The target is a DUF2511 domain-containing protein from Gammaproteobacteria.

Target sequence: MKKWAWLLLACGISQSVLAAPPVTVSRHEMGKDVWAFSREEVMLSCGKEGALFAINPGTLAQYPLNEIGTQQMNNKQVNASPIAVIVDKRRSQHDVQRFMDLLIARAQTLCE

Starting minibinder sequence: DIIIIIIEILIRILRILIRRNRERNGDEGEQMRLEQILEFLELYLESLKKGEFSERERRYLRRFLIDVIKIIIDIA

Co-folded model of the target and the binder:
Amino acid sequence: MKKWAWLLLACGISQSVLAAPPVTVSRHEMGKDVWAFSREEVMLSCGKEGALFAINPGTLAQYPLNEIGTQQMNNKQVNASPIAVIVDKRRSQHDVQRFMDLLIARAQTLCE
Amino acid sequence: DIIIIIIEILIRILRILIRRNRERNGDEGEQMRLEQILEFLELYLESLKKGEFSERERRYLRRFLIDVIKIIIDIA
């Protein structure tokens, strides 16, 4: 069974009414073919109002994954930078979108 | 559980640093960064106390805690 399929199976478990802590995802675990960031790993979080972020664990720099997070960035409600900063520019837009959809789905489970 | 003890200590240290940075009119970006770390540590602590962490998740958490300690040292 593929490693990222394992992560998807875990997504359906809700143990609390509070937001879940951030989780780490990595190129190694999701696979080189799927991974479209220039970094080897990021944390995923769900913040206020369902804003989703990818986070550099070493610096805590944040990058919005969805429109809610992007609006919070633009309104300066959070200290974040555009997701394009960490996207691997050698990847096609199709590959990037596929990867982003997988990340958004994974991060969404943290809101529940 | 040693990770729980470490997180509890870091939370106490962060609360002190957040208060000191606020009292000295420190950088607003640094204040937001410290408050973000505190929020994450509190979420991790709650989940750990419920026993909801696999060994994989604990391994990533230990790496994150090392990074938090480095950030705290750089501020001090």

All structures and changes in binding described here are computed predictions, and none has been checked by measurement.

Variant 1 changes M to L at position 32 and L to N at position 65, and it scores far below the starting design. The binder's M32, on helix 2, originally rests against target V78 and N79, while its L65, on helix 3, has no steady contact with the target. The variant cannot be placed reliably. A polar asparagine may disturb the binder's own packing, but this pair does not separate the two effects.

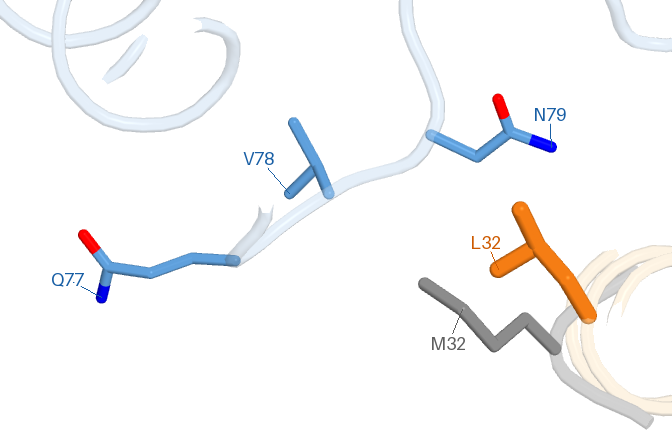
M to L at position 32, overlaid on the earlier design's pose, with the old side chain gray, the new one orange and target Q77, V78 and N79 blue. Throughout, dashed lines are the polar contacts of just the one model drawn; some don't hold up in repeat predictions, and the text doesn't count them.

Variant 2, L to Y at position 43, ranks far lower than the start. The leucine, on helix 2, packs against P21 in a target loop, and with tyrosine no dependable binding pose emerges. The larger ring may fit poorly beside that proline.

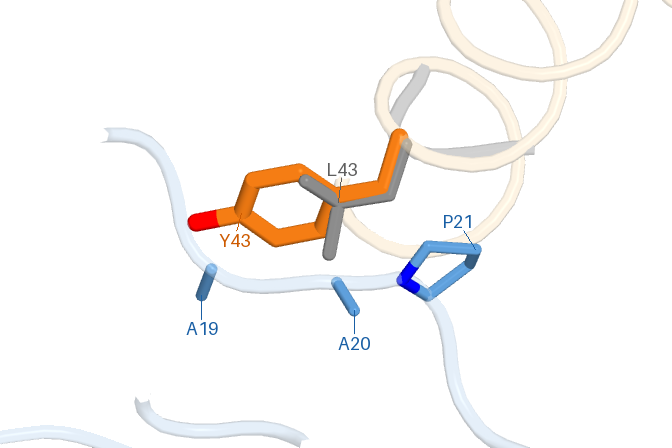
L to Y at position 43, overlaid on the earlier design's pose, with target A19, A20 and P21.

With F to L at position 64, in variant 3, the modelled interaction gets much weaker. The phenylalanine, on helix 3, lies against target M43 and L60, and without it the binder's placement is uncertain. Leucine is also hydrophobic, so this patch probably needs the reach or flat face of the ring.

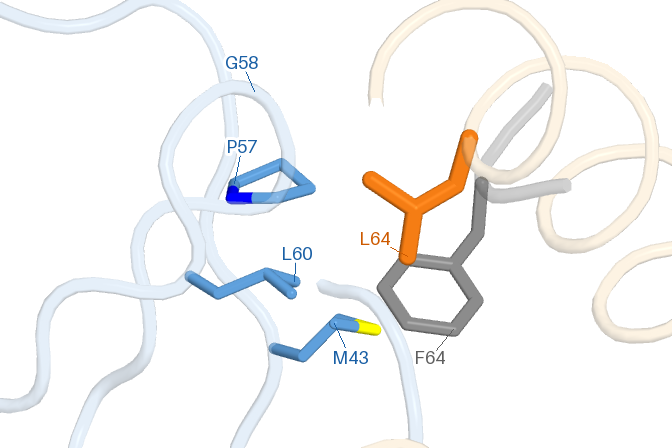
F to L at position 64, with target M43, P57, G58 and L60.

Variant 4 pairs R to K at position 33 with Q to I at position 36 and scores far below the start. On the original helix 2, R33 hydrogen bonds to the backbone of target T59, and Q36 grazes target Q62. The variant has no trustworthy pose, so the contacts cannot show which mutation does the damage.

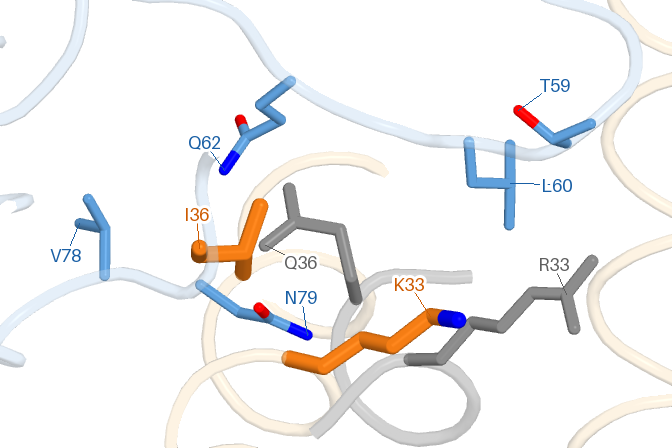
R to K at position 33 and Q to I at position 36, with target T59, L60, Q62, V78 and N79.

Variant 5 changes L to Q at position 43 and ranks far lower, leaving the start as the best design so far. No convincing complex is predicted. With the rest of the binder unchanged, a polar amide apparently cannot replace the leucine's hydrophobic contact with target P21.

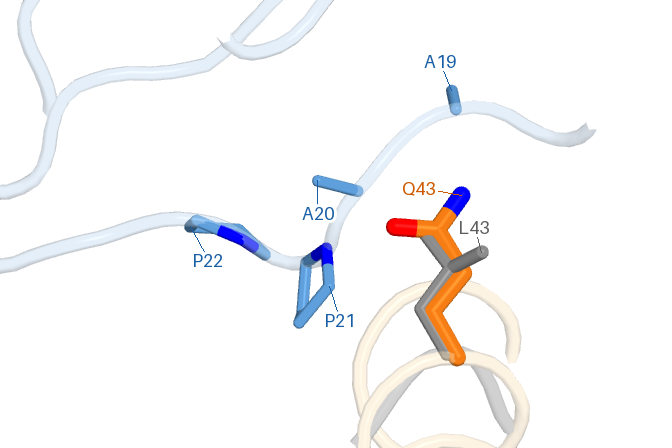
L to Q at position 43, overlaid on the earlier design's pose, with target A19, A20, P21 and P22.

Variant 6 combines F to W at position 40 with L to Q at position 43 and scores above the start. On helix 2, F40 packs against target P22, M43 and I55, whereas the tryptophan keeps P22 and I55 and trades M43 for Q62. The binder's Q43 lies along target L18, A19, A20 and P21, where leucine meets only the proline. Elsewhere, the backbone of binder G29 gains a hydrogen bond to target N79, and binder Y60 leaves target E29 to hydrogen bond with E41.

Only W40 distinguishes this design from variant 5, so the larger ring may anchor the helix in a way that accommodates glutamine. Whether Q43 itself helps is unknown. Both mutations are carried forward.

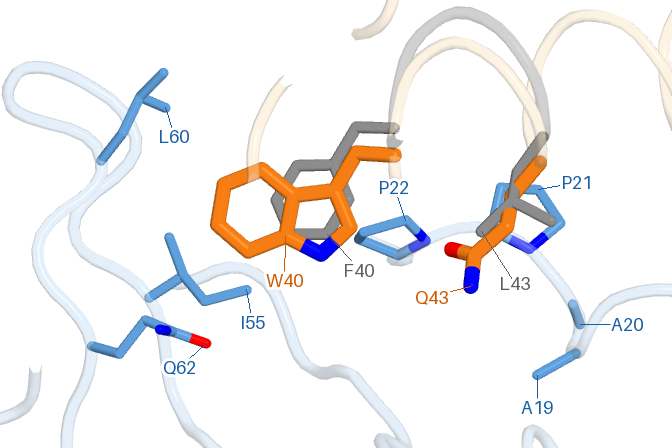
F to W at position 40 and L to Q at position 43, with target A19, A20, P21, P22, I55, L60 and Q62.

Variant 7, with Y to F at position 44 and R to Y at position 56, ranks lower than the best design so far. Binder F44 still packs against target P21 and P22 but lacks the hydroxyl that bonds to the P22 backbone. On helix 3, R56 hydrogen bonds to the backbone of target T24 and forms a salt bridge with E29, which the new tyrosine only brushes. Binder Y60 also loses its bond to target E41. These polar losses probably explain the drop, though each mutation's share is unclear.

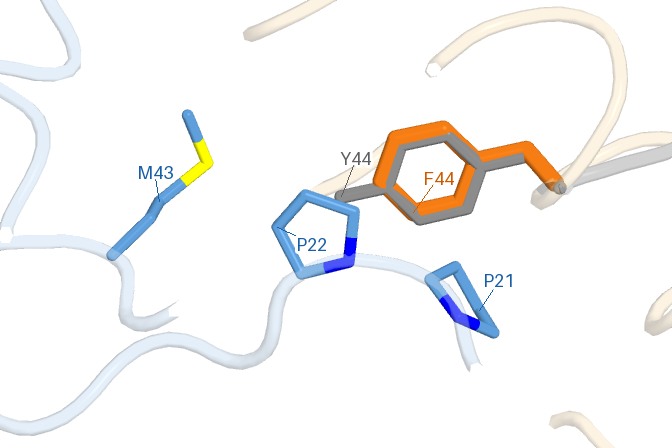
Y to F at position 44, with target P21, P22 and M43.

Variant 8 makes the single mutation M to L at position 32, and the modelled interaction gets stronger. Leucine keeps the contacts with target V78 and N79 and adds Q77, suggesting that a compact, branched side chain suits this loop. The gain comes even though binder W40, Q43 and Y60 lose contacts with target Q62, L18 and E41, respectively. In hindsight, binder N65 is the likelier problem in variant 1, although the background also differs. L32 is kept.

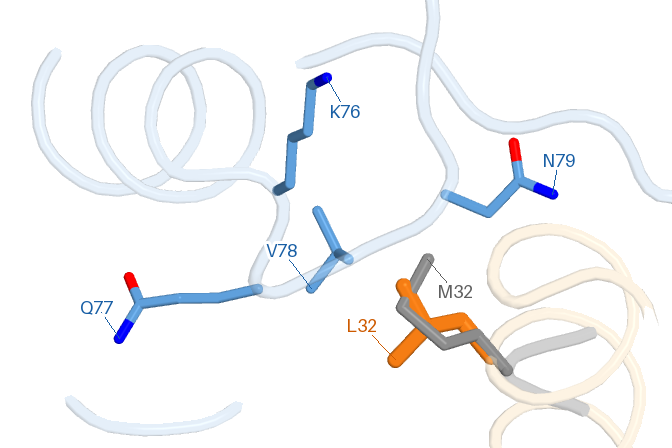
M to L at position 32, with target K76, Q77, V78 and N79.

D to T at position 67, on helix 3, gives variant 9, which scores above the best design so far. Aspartate touches only target G58. Threonine keeps that contact, hydrogen bonds to the backbone of target P57 and packs against L60. Its hydroxyl and methyl groups plausibly match a loop that offers exposed backbone beside a hydrophobic side chain. Binder W40 also reaches target L60, and binder Q43 regains target L18. T67 is carried forward.

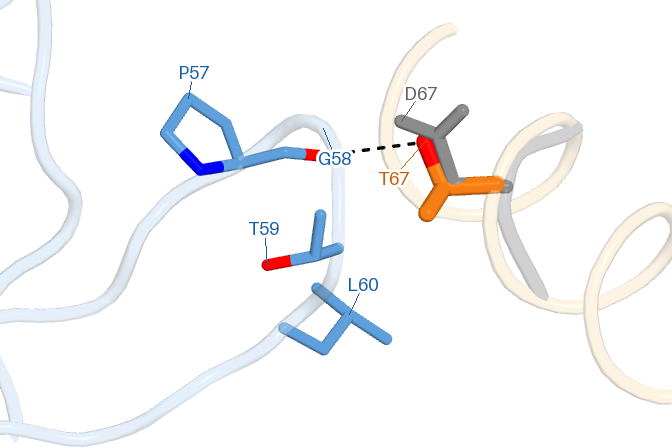
D to T at position 67, with target P57, G58, T59 and L60.

Variant 10 changes R to H at position 33 and L to S at position 41, and it ranks about level with variant 9. The arginine now only skims target T59 and N79, whereas histidine packs against target L60 and N79 and bonds to the L60 backbone. Binder W40 loses its contact with that leucine, which may offset the gain. Position 41 has no steady target contact with either side chain. Neither mutation is kept.

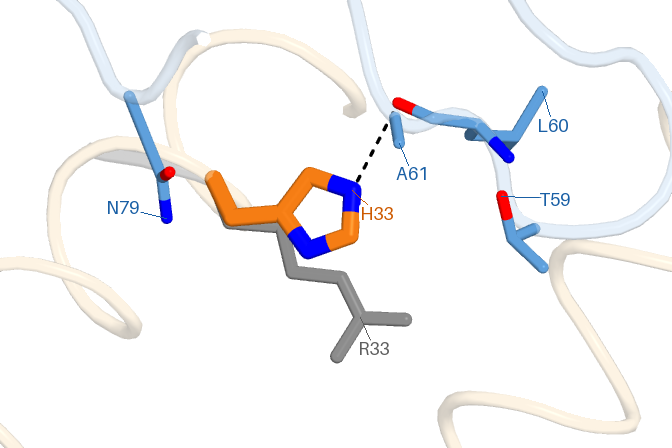
R to H at position 33, with target T59, L60, A61 and N79.

In variant 11, E to H at position 46 leaves the modelled interaction essentially unchanged. Both side chains reach from helix 2 to target L18, so the negative charge seems unnecessary there. Binder Q43 loses its own contact with that leucine, and the mutation is not retained.

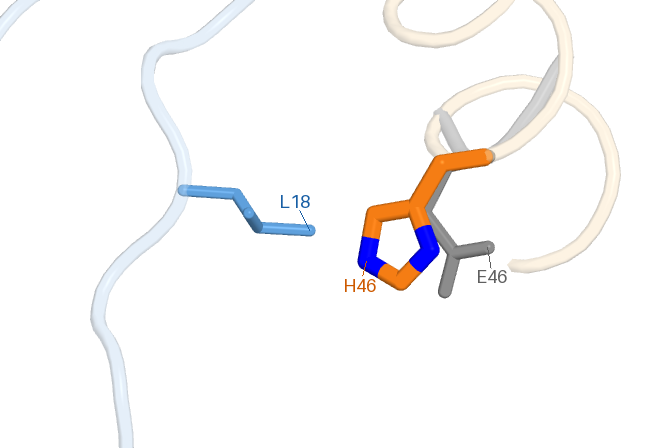
E to H at position 46, with target L18.

Variant 12, K to R at position 70, scores about the same as the best design so far. This helix 3 mutation preserves the positive charge, and neither side chain engages the target consistently. The lysine stays.

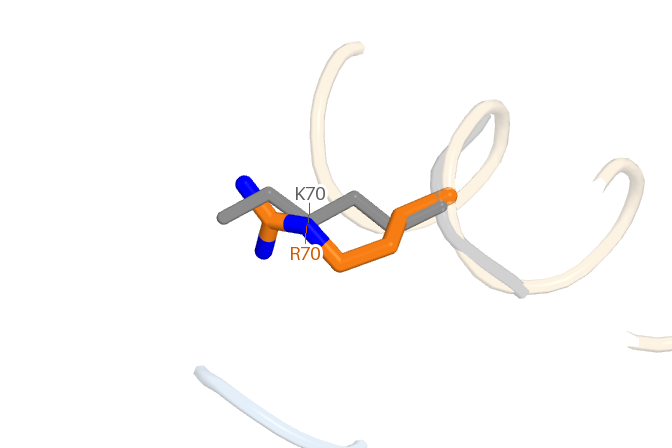
K to R at position 70, with no target residue close enough to draw.

E to Q at position 42, in variant 13, makes no appreciable difference to the ranking. The glutamate, on helix 2, has only a glancing contact with target L18, and glutamine has no steady one. Binder Q43 also loses target L18, apparently at little cost. The mutation is dropped.

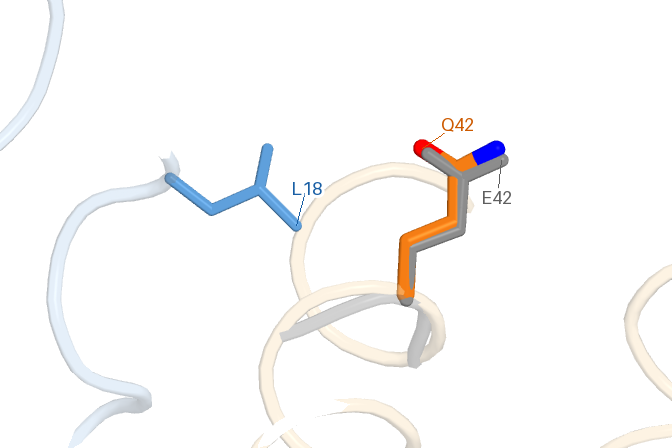
E to Q at position 42, with target L18.

Variant 14 changes I to R at position 5 and scores on a par with variant 9. This helix 1 site has no lasting target contact before or after, which probably explains why a charge is tolerated. Binder Q43 again loses target L18, and the isoleucine is retained.

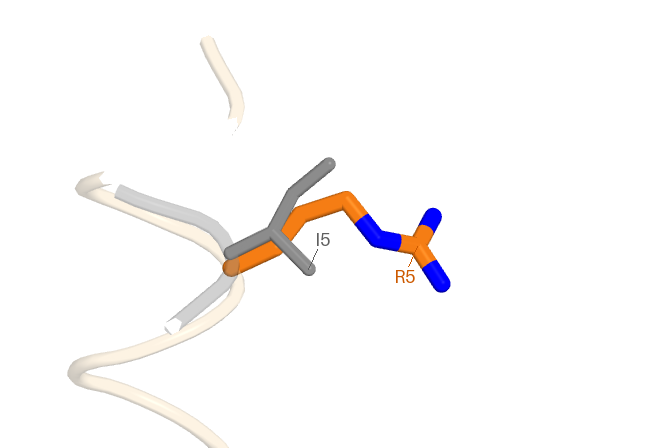
I to R at position 5, with no target residue near enough to show.

With E to T at position 30, in variant 15, the modelled interaction holds steady. Either side chain, near the start of helix 2, merely grazes target N79, so there seems little to gain or lose. The glutamate remains.

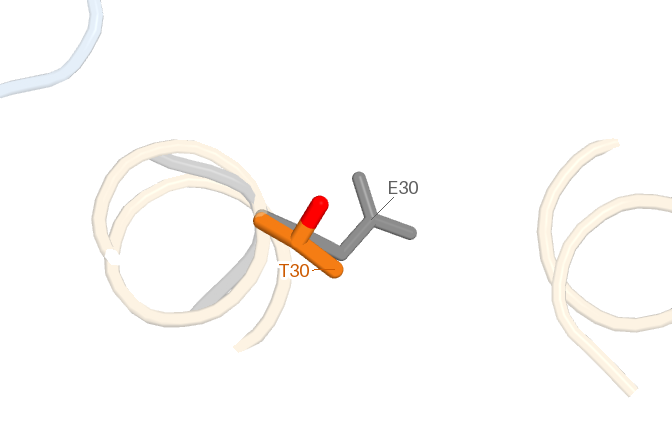
E to T at position 30, with no target residue within drawing range.

Variant 16, I to R at position 13, ranks alongside the best design so far. Neither residue at this helix 1 site makes a steady target contact, and although binder Q43 loses target L18, little seems to depend on it. The mutation is not kept.

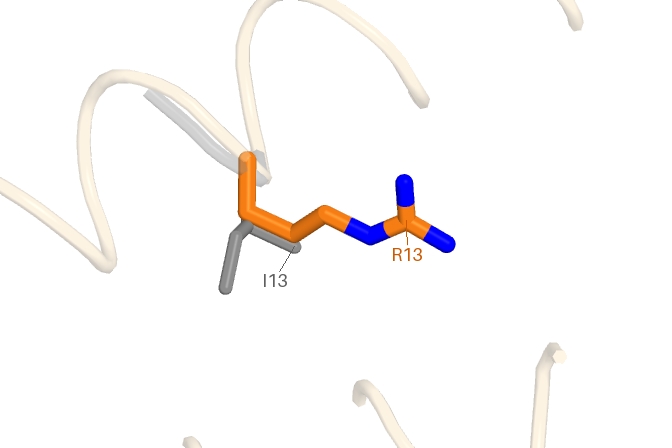
I to R at position 13, with no target residue close enough to appear.

The best design overall is variant 9, which ranks far higher than the start and has a confidently predicted interface. It carries M to L at position 32, F to W at position 40, L to Q at position 43 and D to T at position 67.

Final sequence: DIIIIIIEILIRILRILIRRNRERNGDEGEQLRLEQILEWLEQYLESLKKGEFSERERRYLRRFLITVIKIIIDIA

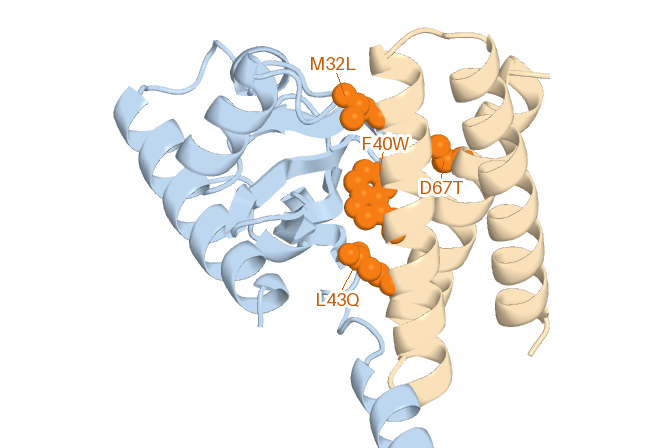
The whole final complex, with the target pale blue, the binder pale orange and side chains that differ from the start as orange spheres.

The predictions favor a binder that covers the target's hydrophobic P22, M43, I55 and L60 with large aromatic side chains, here tryptophan at position 40 and phenylalanine at 64, supported by isoleucines at 37 and 71. Along the target's loops, they favor leucine at 32 against Q77 to N79, and threonine at 67 against P57, G58 and L60. Glutamine at 43 fits along target L18 to P21, but does so here only alongside W40. The polar contacts to preserve are binder Y44 with the target P22 backbone and binder R56 with target T24 and E29. Binder R63 also forms a salt bridge with target E41, though no variant tests it.

The predictions argue against leucine at 64, tyrosine or glutamine alone at 43 in the starting design, and replacing Y44 and R56 together. Lysine at 33 with isoleucine at 36 is also disfavored, and asparagine at 65 is suspect. The mutations tried at the rim or away from the interface, at binder positions 5, 13, 30, 42, 46 and 70, offer no predicted gain.